Mutations in a minibinder against a bacterial CheW-like domain-containing protein

The starting design was an 80-residue helical minibinder that lay with three of its helices against the target, a bacterial CheW-like domain-containing protein.

Starting design: NLEDKDVEEAVKFNKEIYLEGKKPEEEISEEEIDEYLEKIKKLLKSKKELLQFLEIVAPAVEKNPYLKERIEEFIKRVEQ

Target: MMSDNGEKVFIEMGQRQREESDQDQTEETLSLLTFCIEKDWYCVPSSQVKEVTRIPKITPVPGTPDYILGVAHHSGEILSVIDIKPLIGLDKTILTEKSRLLISTIEDEPAGLLIEIVQDIIEITKGKIETYLSGAGSEQKGYLTGRIQIGEVILGILDLEKLLYLGKKS

This is the structural model for those sequences.
């Protein structure tokens, strides 16, 4: 079942970075779900993720914005199925068998986010997070709270509520 | 480069997941709204699910009077 070479490489990179950083002092870590959108890496705190599952049947809903693909029935609930790519200025997702639905609760409503490729769950020292400063021009995207560099990989930390708020505003 | 068979499998997978393509908001006819709502009615299995759906569709309802009317009719039937 484990044939994802990218996942294995990422785990090894995260372990080397943690060993070099954690030799210092802090013991507080954060668990992150990592994934890719096209060639870029992203993550969200695992505490915000209720479940990652296969893509269910999606029933379109008329009149909704194009980033809302429709609704799906999951575990006795109806949730919106949301394509993140239009929200960040990219073309719509083309679903594959590797695609996953990231289920989260956003503003007290269940939502499913389409993810092209889920990579892994990693633990990282909170001190390795580079938090973006607001208002200084260093923050490039309003839907990111910061970034993490692991080896040569840079991961953007998504703020799911901000992402959806910006989509509604557009 | 993607091979033709890879493209065909991606198209097939997307069709199995989507019941039909979604049209832009401006191009949806009243007949198409009725068809979507019939599929949604069959999907909903409880009042909880109906309420969740209503939250999702609320912005569209505000922009489309026919959709609003059909949703209000559906709610009345469920409450009776």
């Amino acid at each position: 079942m484990m044939s994802d070479n990218g996942e294995k490489v990422f785990i090894e990179m995260g372990q080397r970075q943690r060993e070099e950083s954690d030799q210092d002092q802090t013991e507080e870590t954060l668990s992150l779900l990592t994934f890719c959108i096209e060639k870029d890496w992203y993550c969200v705190p695992s505490s915000q993720v209720k479940e990652v599952t296969r893509i269910p049947k999606i029933t379109p809903v008329p009149g909704t914005p194009d980033y809302i693909l429709g609704v799906a029935h999951h575990s006795g609930e109806i949730l919106s199925v949301i394509d993140i790519k239009p929200l960040i200025g990219l073309d719509k997702t083309i679903l594959t068998e590797k695609s996953r639905l990231l289920i989260s609760t956003i503003e007290d409503e269940p939502a499913g986010l389409l993810i092209e490729i889920v990579q892994d769950i990693i633990e990282i020292t909170k001190g390795k997070i580079e938090t973006y400063l607001s208002g200084a021009g260093s923050e490039q995207k309003g839907y990111l709270t910061g970034r993490i560099q692991i080896g040569e990989v840079i991961l953007g930390i998504l703020d799911l509520e901000k992402l959806l708020y910006l989509g509604k505003k557009s | 480069n993607l091979e033709d068979k890879d493209v065909e499998e991606a198209v097939k997978f997307n069709k199995e997941i989507y019941l039909e393509g979604k049209k832009p908001e401006e191009e949806i006819s009243e007949e198409e709204i009725d068809e979507y709502l019939e599929k949604i009615k069959k999907l909903l299995k409880s009042k909880k699910e109906l309420l969740q759906f209503l939250e999702i569709v609320a912005p569209a309802v505000e922009k489309n009077p026919y959709l609003k009317e059909r949703i209000e009719e559906f709610i009345k039937r469920v409450e009776q």

Binder helix 3 made the broadest contact. Its Lys48, Glu49 and Gln52 met the target strand around Glu77 and Ile78, and its Ile56 rested on target Val71 and Ser80. From helix 2, Tyr36 and Ile40 covered the target's Pro60–Pro62 loop, while helix 1 reached target Leu95. All structures and binding effects here were computed, not measured, and could be mistaken. Each step was compared with the baseline, the best design up to that point.

Step 1 combined F13A, E25T and L44E, and predicted binding was far worse. The variant could not be placed reliably on the target. Binder Phe13 had rested on target Leu95 and binder Leu44 on target Ile78, so shrinking one and charging the other may have cost hydrophobic contact, although their effects were not separated.

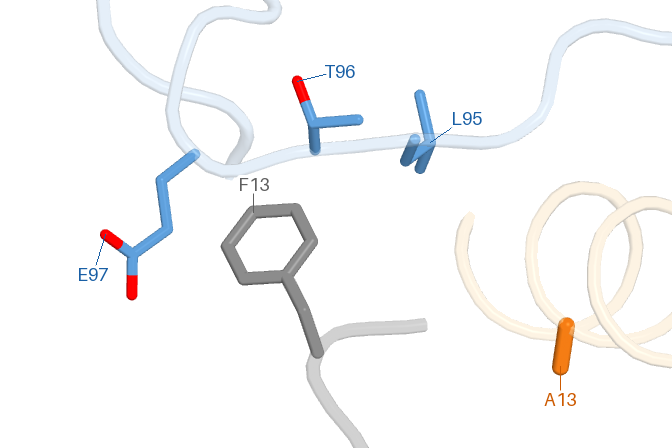
F13A overlaid on the earlier pose near target Leu95, with the old side chain gray, the new one orange and target residues blue. Each close-up shows one of several predicted models, with close polar atoms joined by dashes; a bond that most other predictions lack is treated as absent in the text.

With I17R in step 2, the binder was expected to bind less tightly. Binder Ile17 had only grazed target Ile58, yet the variant had no dependable binding position. So slight a contact did not explain the loss.

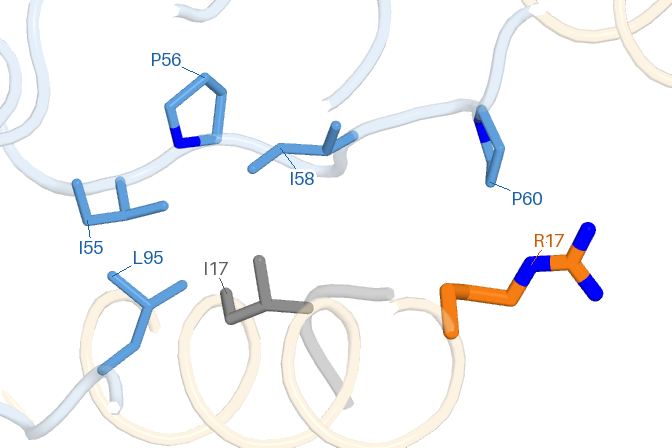
I17R overlaid on the earlier pose near target Ile55, Ile58 and Pro60.

Step 3 paired E49M with A60G, which on this prediction made binding stronger. Binder Met49 replaced a hydrogen bond to target His73 with packing against it and kept contact with Gly76, Glu77 and Ile78. A flexible, uncharged side chain plausibly suited a site beside acidic Glu77. Binder Gly60 eased away from target Gly63, and the binder shifted, bringing its Asn14 and Tyr18 onto target Pro62 while its Lys22 lost hydrogen bonds to target Thr64. Neither mutation could be credited alone, and both entered the baseline.

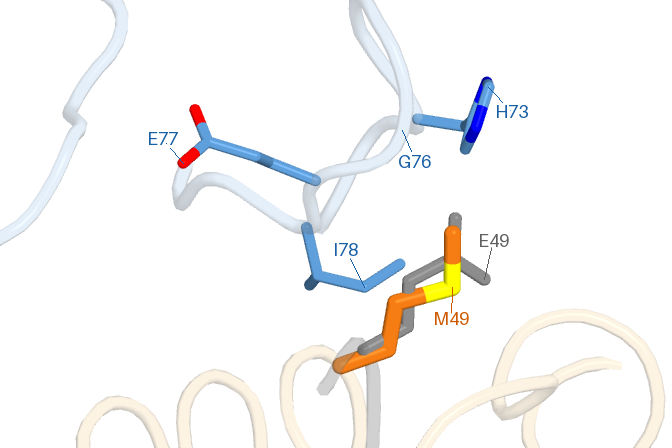
E49M beside target His73, Gly76, Glu77 and Ile78.

In step 4, N14D, I40L and Q52G made the modelled binder stick far less tightly, with no reliable placement. Binder Gln52 had lain against target Glu77 and Ile78 and hydrogen-bonded to the Ile78 backbone, a role that glycine has no side chain to fill. Disturbing binder Asn14 at target Pro62, or binder Ile40 at target Val61, may also have contributed.

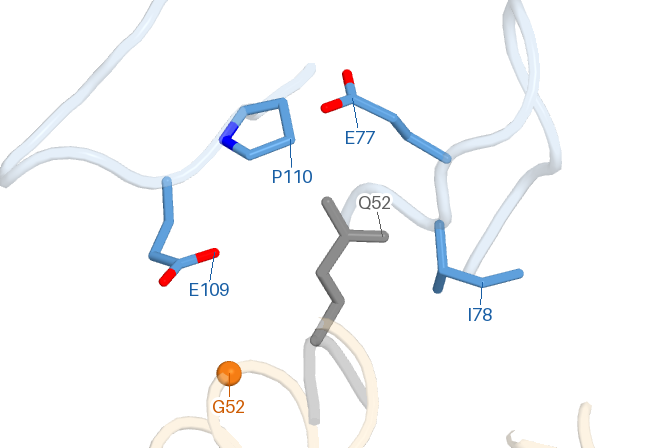
Q52G overlaid on the earlier pose near target Glu77 and Ile78.

Introducing I56Q in step 5 sharply decreased predicted affinity. Binder Ile56 had nestled against target Val71, Leu79 and Ser80, and with glutamine no trustworthy complex emerged. This largely nonpolar patch probably could not repay the cost of stripping water from an amide.

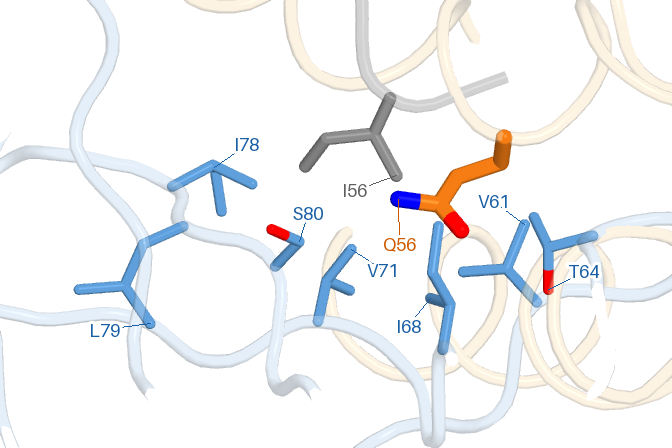
I56Q overlaid on the earlier pose near target Val71, Leu79 and Ser80.

Relative to the baseline, M49Q in step 6 was predicted to strongly disfavor complex formation. Binder Met49 had spanned target His73 and Gly76 through Ile78, whereas the variant's position was uncertain. Glutamine is close to methionine in size, which suggested that the site preferred a nonpolar group and that lacking a charge was not enough.

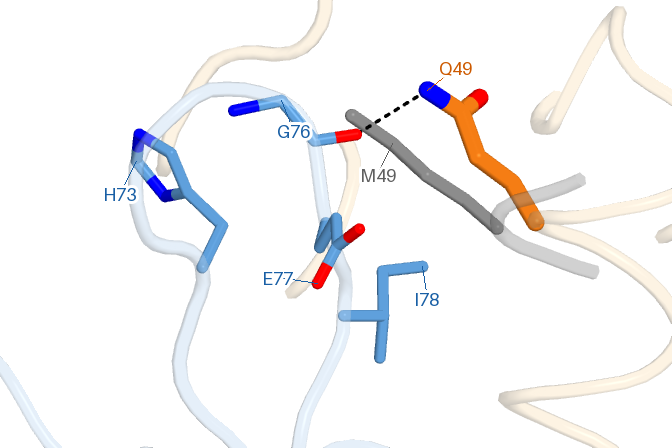
M49Q with target His73, Gly76, Glu77 and Ile78.

In step 7, the E55R variant was compared with the baseline, and its computed binding was better. Binder Glu55 had just reached the like-charged target Glu109, whereas Arg55 lay against it and formed a salt bridge. Turning repulsion into attraction was the likely benefit, even though helix 2 lost some contact with target Thr59 through Val61. E55R was carried forward.

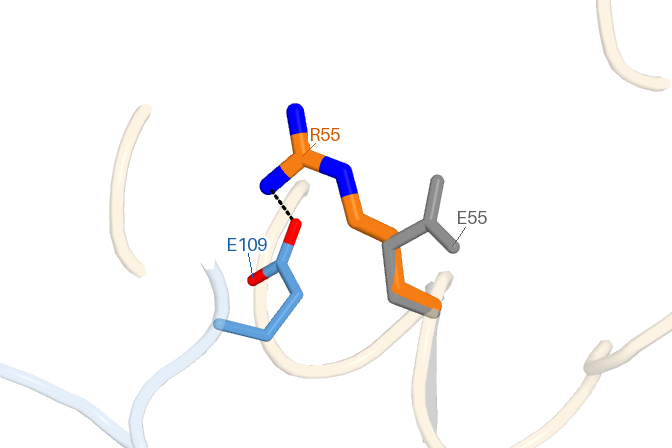
E55R beside target Glu109.

With Y36Q and L44Q in step 8, the binder was expected to bind far less tightly. Binder Tyr36 had covered target Val61 and Pro62, but Gln36 held no lasting contact, and binder Gln44 only brushed target Ile78, where leucine had packed. The binder moved, and its Gln52 lost a hydrogen bond to target Glu77. Losing nonpolar contact at two sites together may have loosened the interface.

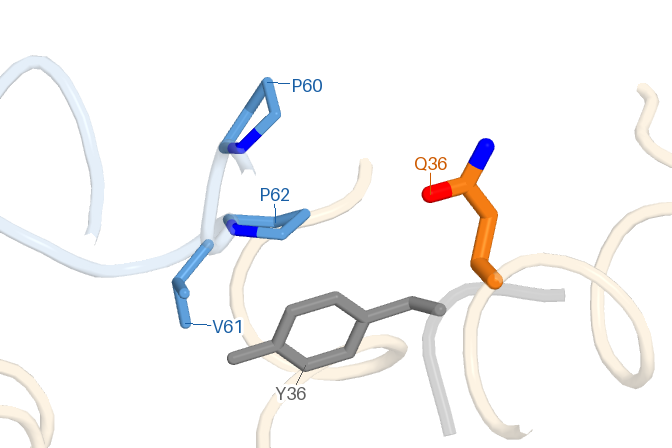
Y36Q with target Pro60, Val61 and Pro62.

Step 9 combined L19E, Y36Q and K39A, which on this prediction strengthened binding. Here binder Gln36 settled against target Pro60 and Pro62. Binder Glu19 gave up leucine's contact with target Pro62, and Ala39 kept little of lysine's with target Thr59. However, binder Ile33, Leu37 and Ile40 now met target Val61 or Pro62, suggesting that smaller side chains let helix 2 seat more closely. All three mutations joined the baseline. Glutamine at position 36 was thus tolerated in this setting, which cast suspicion on L44Q in step 8 without isolating it.

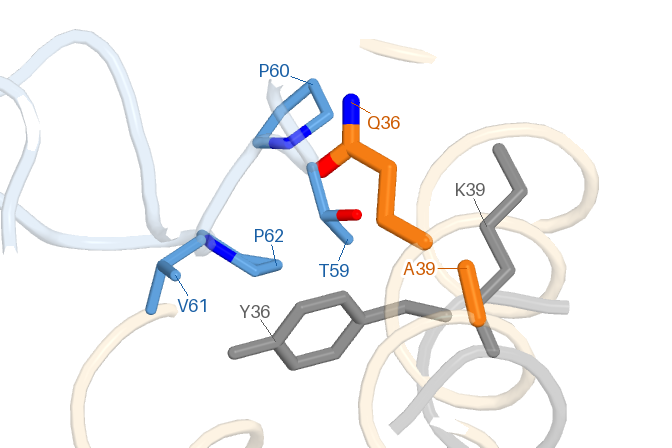
Y36Q and K39A along target Thr59, Pro60, Val61 and Pro62.

In step 10, N14R, I17R and E25V made the modelled binder stick less tightly. Neither arginine found a stable partner, and the hydrogen bond from binder Asn14 to the target Pro62 backbone disappeared. Binder Val25 reached target Gly63, but in the shifted complex binder Tyr18 left that loop and binder Pro59 left target Lys168, losses that apparently outweighed the gains.

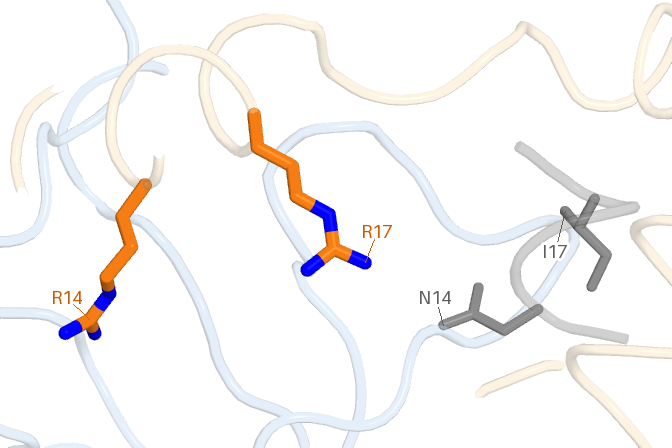
N14R and I17R with the old binder overlaid on the new pose and no target residue near enough to draw.

Introducing N14R, K22Y and E25V in step 11 decreased predicted affinity. Binder Tyr22 met target Asp66 and Lys92, where lysine had made no lasting contact. Yet the binder again shifted and lost the contacts of its Asn14, Tyr18 and Pro59, which pointed toward the mutations shared with step 10.

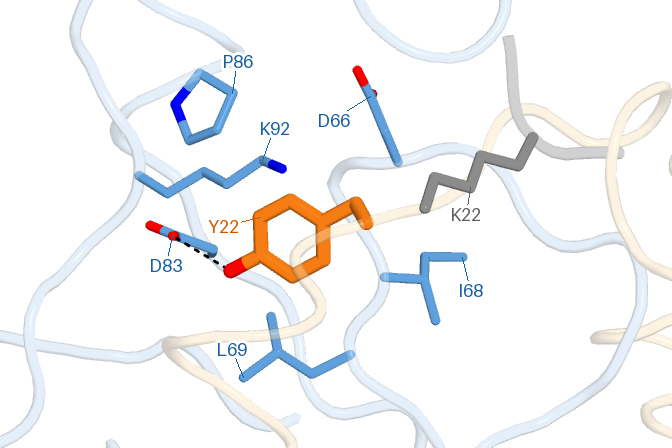
K22Y near target Asp66 and Lys92, with the old binder overlaid on the new pose.

Relative to the baseline, I17R alone in step 12 seemed to disfavor complex formation in the model. Binder Ile17 had skimmed target Gly63, whereas Arg17 lay on target Pro60. The start of the binder gained contacts, including a salt bridge from its Asp4 to target Arg54, while its Asn14 and Tyr18 left target Pro62. Helix 1 had apparently moved to a poorer position.

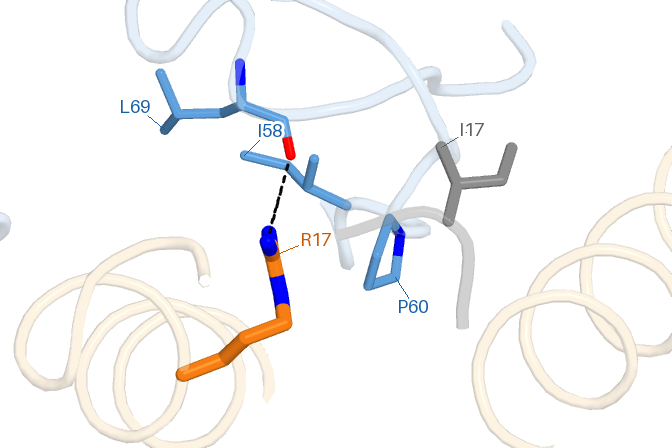
I17R near target Ile58, Pro60 and Leu69, with the old binder overlaid on the new pose.

Step 13 tested N14R alone, and its computed binding was judged worse. Binder Arg14 kept the hydrogen bond to the target Pro62 backbone and added packing against target Val61, so the contacts did not account for the decline.

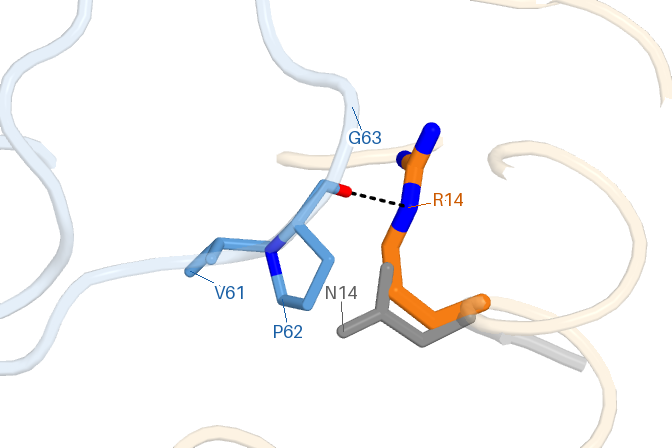
N14R beside target Val61, Pro62 and Gly63.

With I17R, E25V and G60S in step 14, the binder was expected to bind less tightly. Unlike the glycine it replaced, binder Ser60 hydrogen-bonded to the backbone of target Gly63. Binder Val25 also touched Gly63, and binder Arg17 met target Pro60. These additions apparently did not compensate for a shift that took binder Asn14 and Tyr18 off target Pro62.

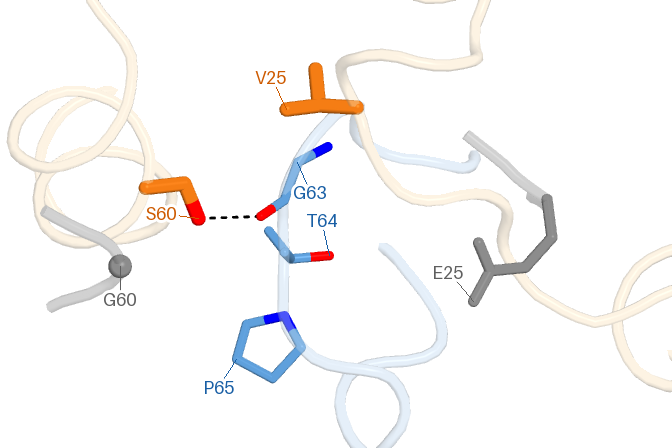
G60S and E25V near target Gly63, Thr64 and Pro65.

Step 15 combined E25V, G60S and I75V, which on this prediction weakened binding. Binder Val25 and Ser60 engaged target Gly63 as in step 14, while binder position 75 stayed clear of the interface. The binder's Asn14 and Tyr18 contacts were again lost, so this rearrangement did not require Arg17.

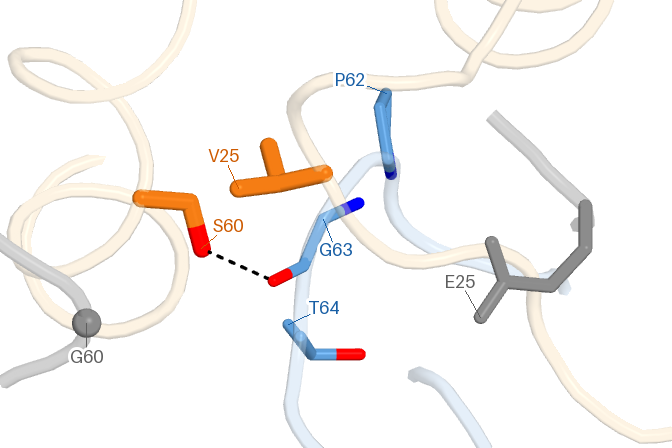
G60S and E25V near target Pro62, Gly63 and Thr64.

In step 16, E25V by itself made the modelled binder stick less tightly. Binder Glu25 had held no steady partner, whereas Val25 lay on target Gly63 and binder Asn14 and Tyr18 lost their hold on that loop. Valine may have competed with Tyr18 for the same surface, and it could have contributed to the losses in steps 10, 11, 14 and 15.

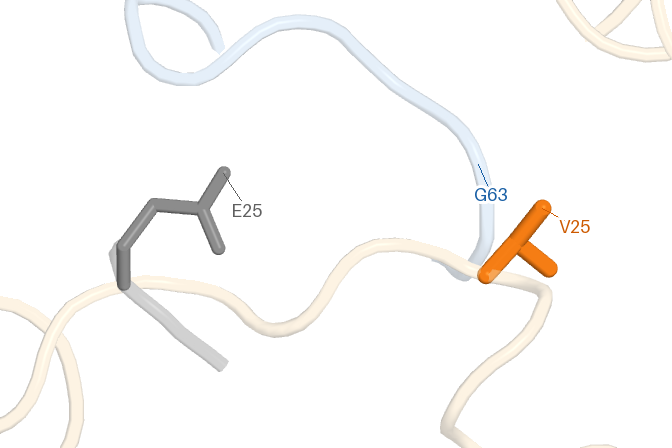
E25V near target Gly63, with the old binder overlaid on the new pose.

Introducing F13Y in step 17 decreased predicted affinity. Binder Phe13 had no persistent contact in the baseline, but Tyr13 rested on target Lys57. Binder Asn14 switched its hydrogen bonding from the backbone of target Pro62 to those of Pro56 and Ile58, and binder Tyr18 left target Pro62 and Gly63. The added hydroxyl may have drawn helix 1 into a less favorable register.

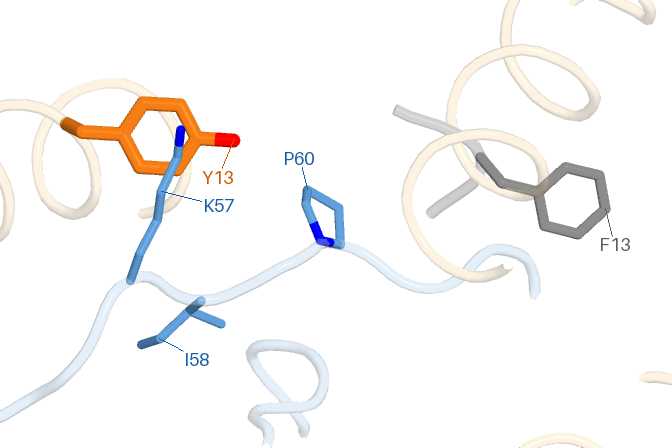
F13Y near target Lys57, Ile58 and Pro60, with the old binder overlaid on the new pose.

The best design overall was that of step 9, carrying L19E, Y36Q, K39A, E49M, E55R and A60G. Its predicted binding was far better than that of the starting design, and its interface was modelled with confidence.

Final design: NLEDKDVEEAVKFNKEIYEEGKKPEEEISEEEIDEQLEAIKKLLKSKKMLLQFLRIVAPGVEKNPYLKERIEEFIKRVEQ

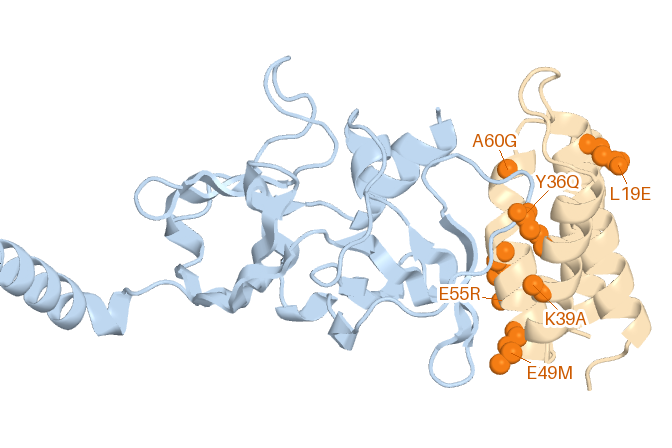
The final complex, with the target pale blue, the binder pale orange and side chains that differ from the start as orange spheres.

Taken together, the predictions favored a binder anchored through helix 3. Single mutations supported nonpolar side chains at binder positions 49 and 56, with methionine against target His73 and Ile78 and isoleucine against target Val71 and Leu79, as well as a positive Arg55 opposite target Glu109. Binder Lys48 paired with target Glu77, and binder Gln52 bonded to the target Ile78 backbone, although neither was tested alone. On the target's Pro60–Gly63 loop, the favored arrangement placed the binder's aliphatic Ile33, Leu37 and Ile40 around Gln36, with a hydrogen bond from Asn14 and aromatic cover from Tyr18.

The predictions disfavored polar glutamine at binder positions 49 and 56, arginine at 14 or 17, valine at 25 and tyrosine at 13. Combinations that made binder Leu44 polar or removed the Gln52 side chain also fared badly. New contacts were no assurance of improvement, since every variant that gained them while moving binder Asn14 and Tyr18 off target Pro62 was predicted to bind less well.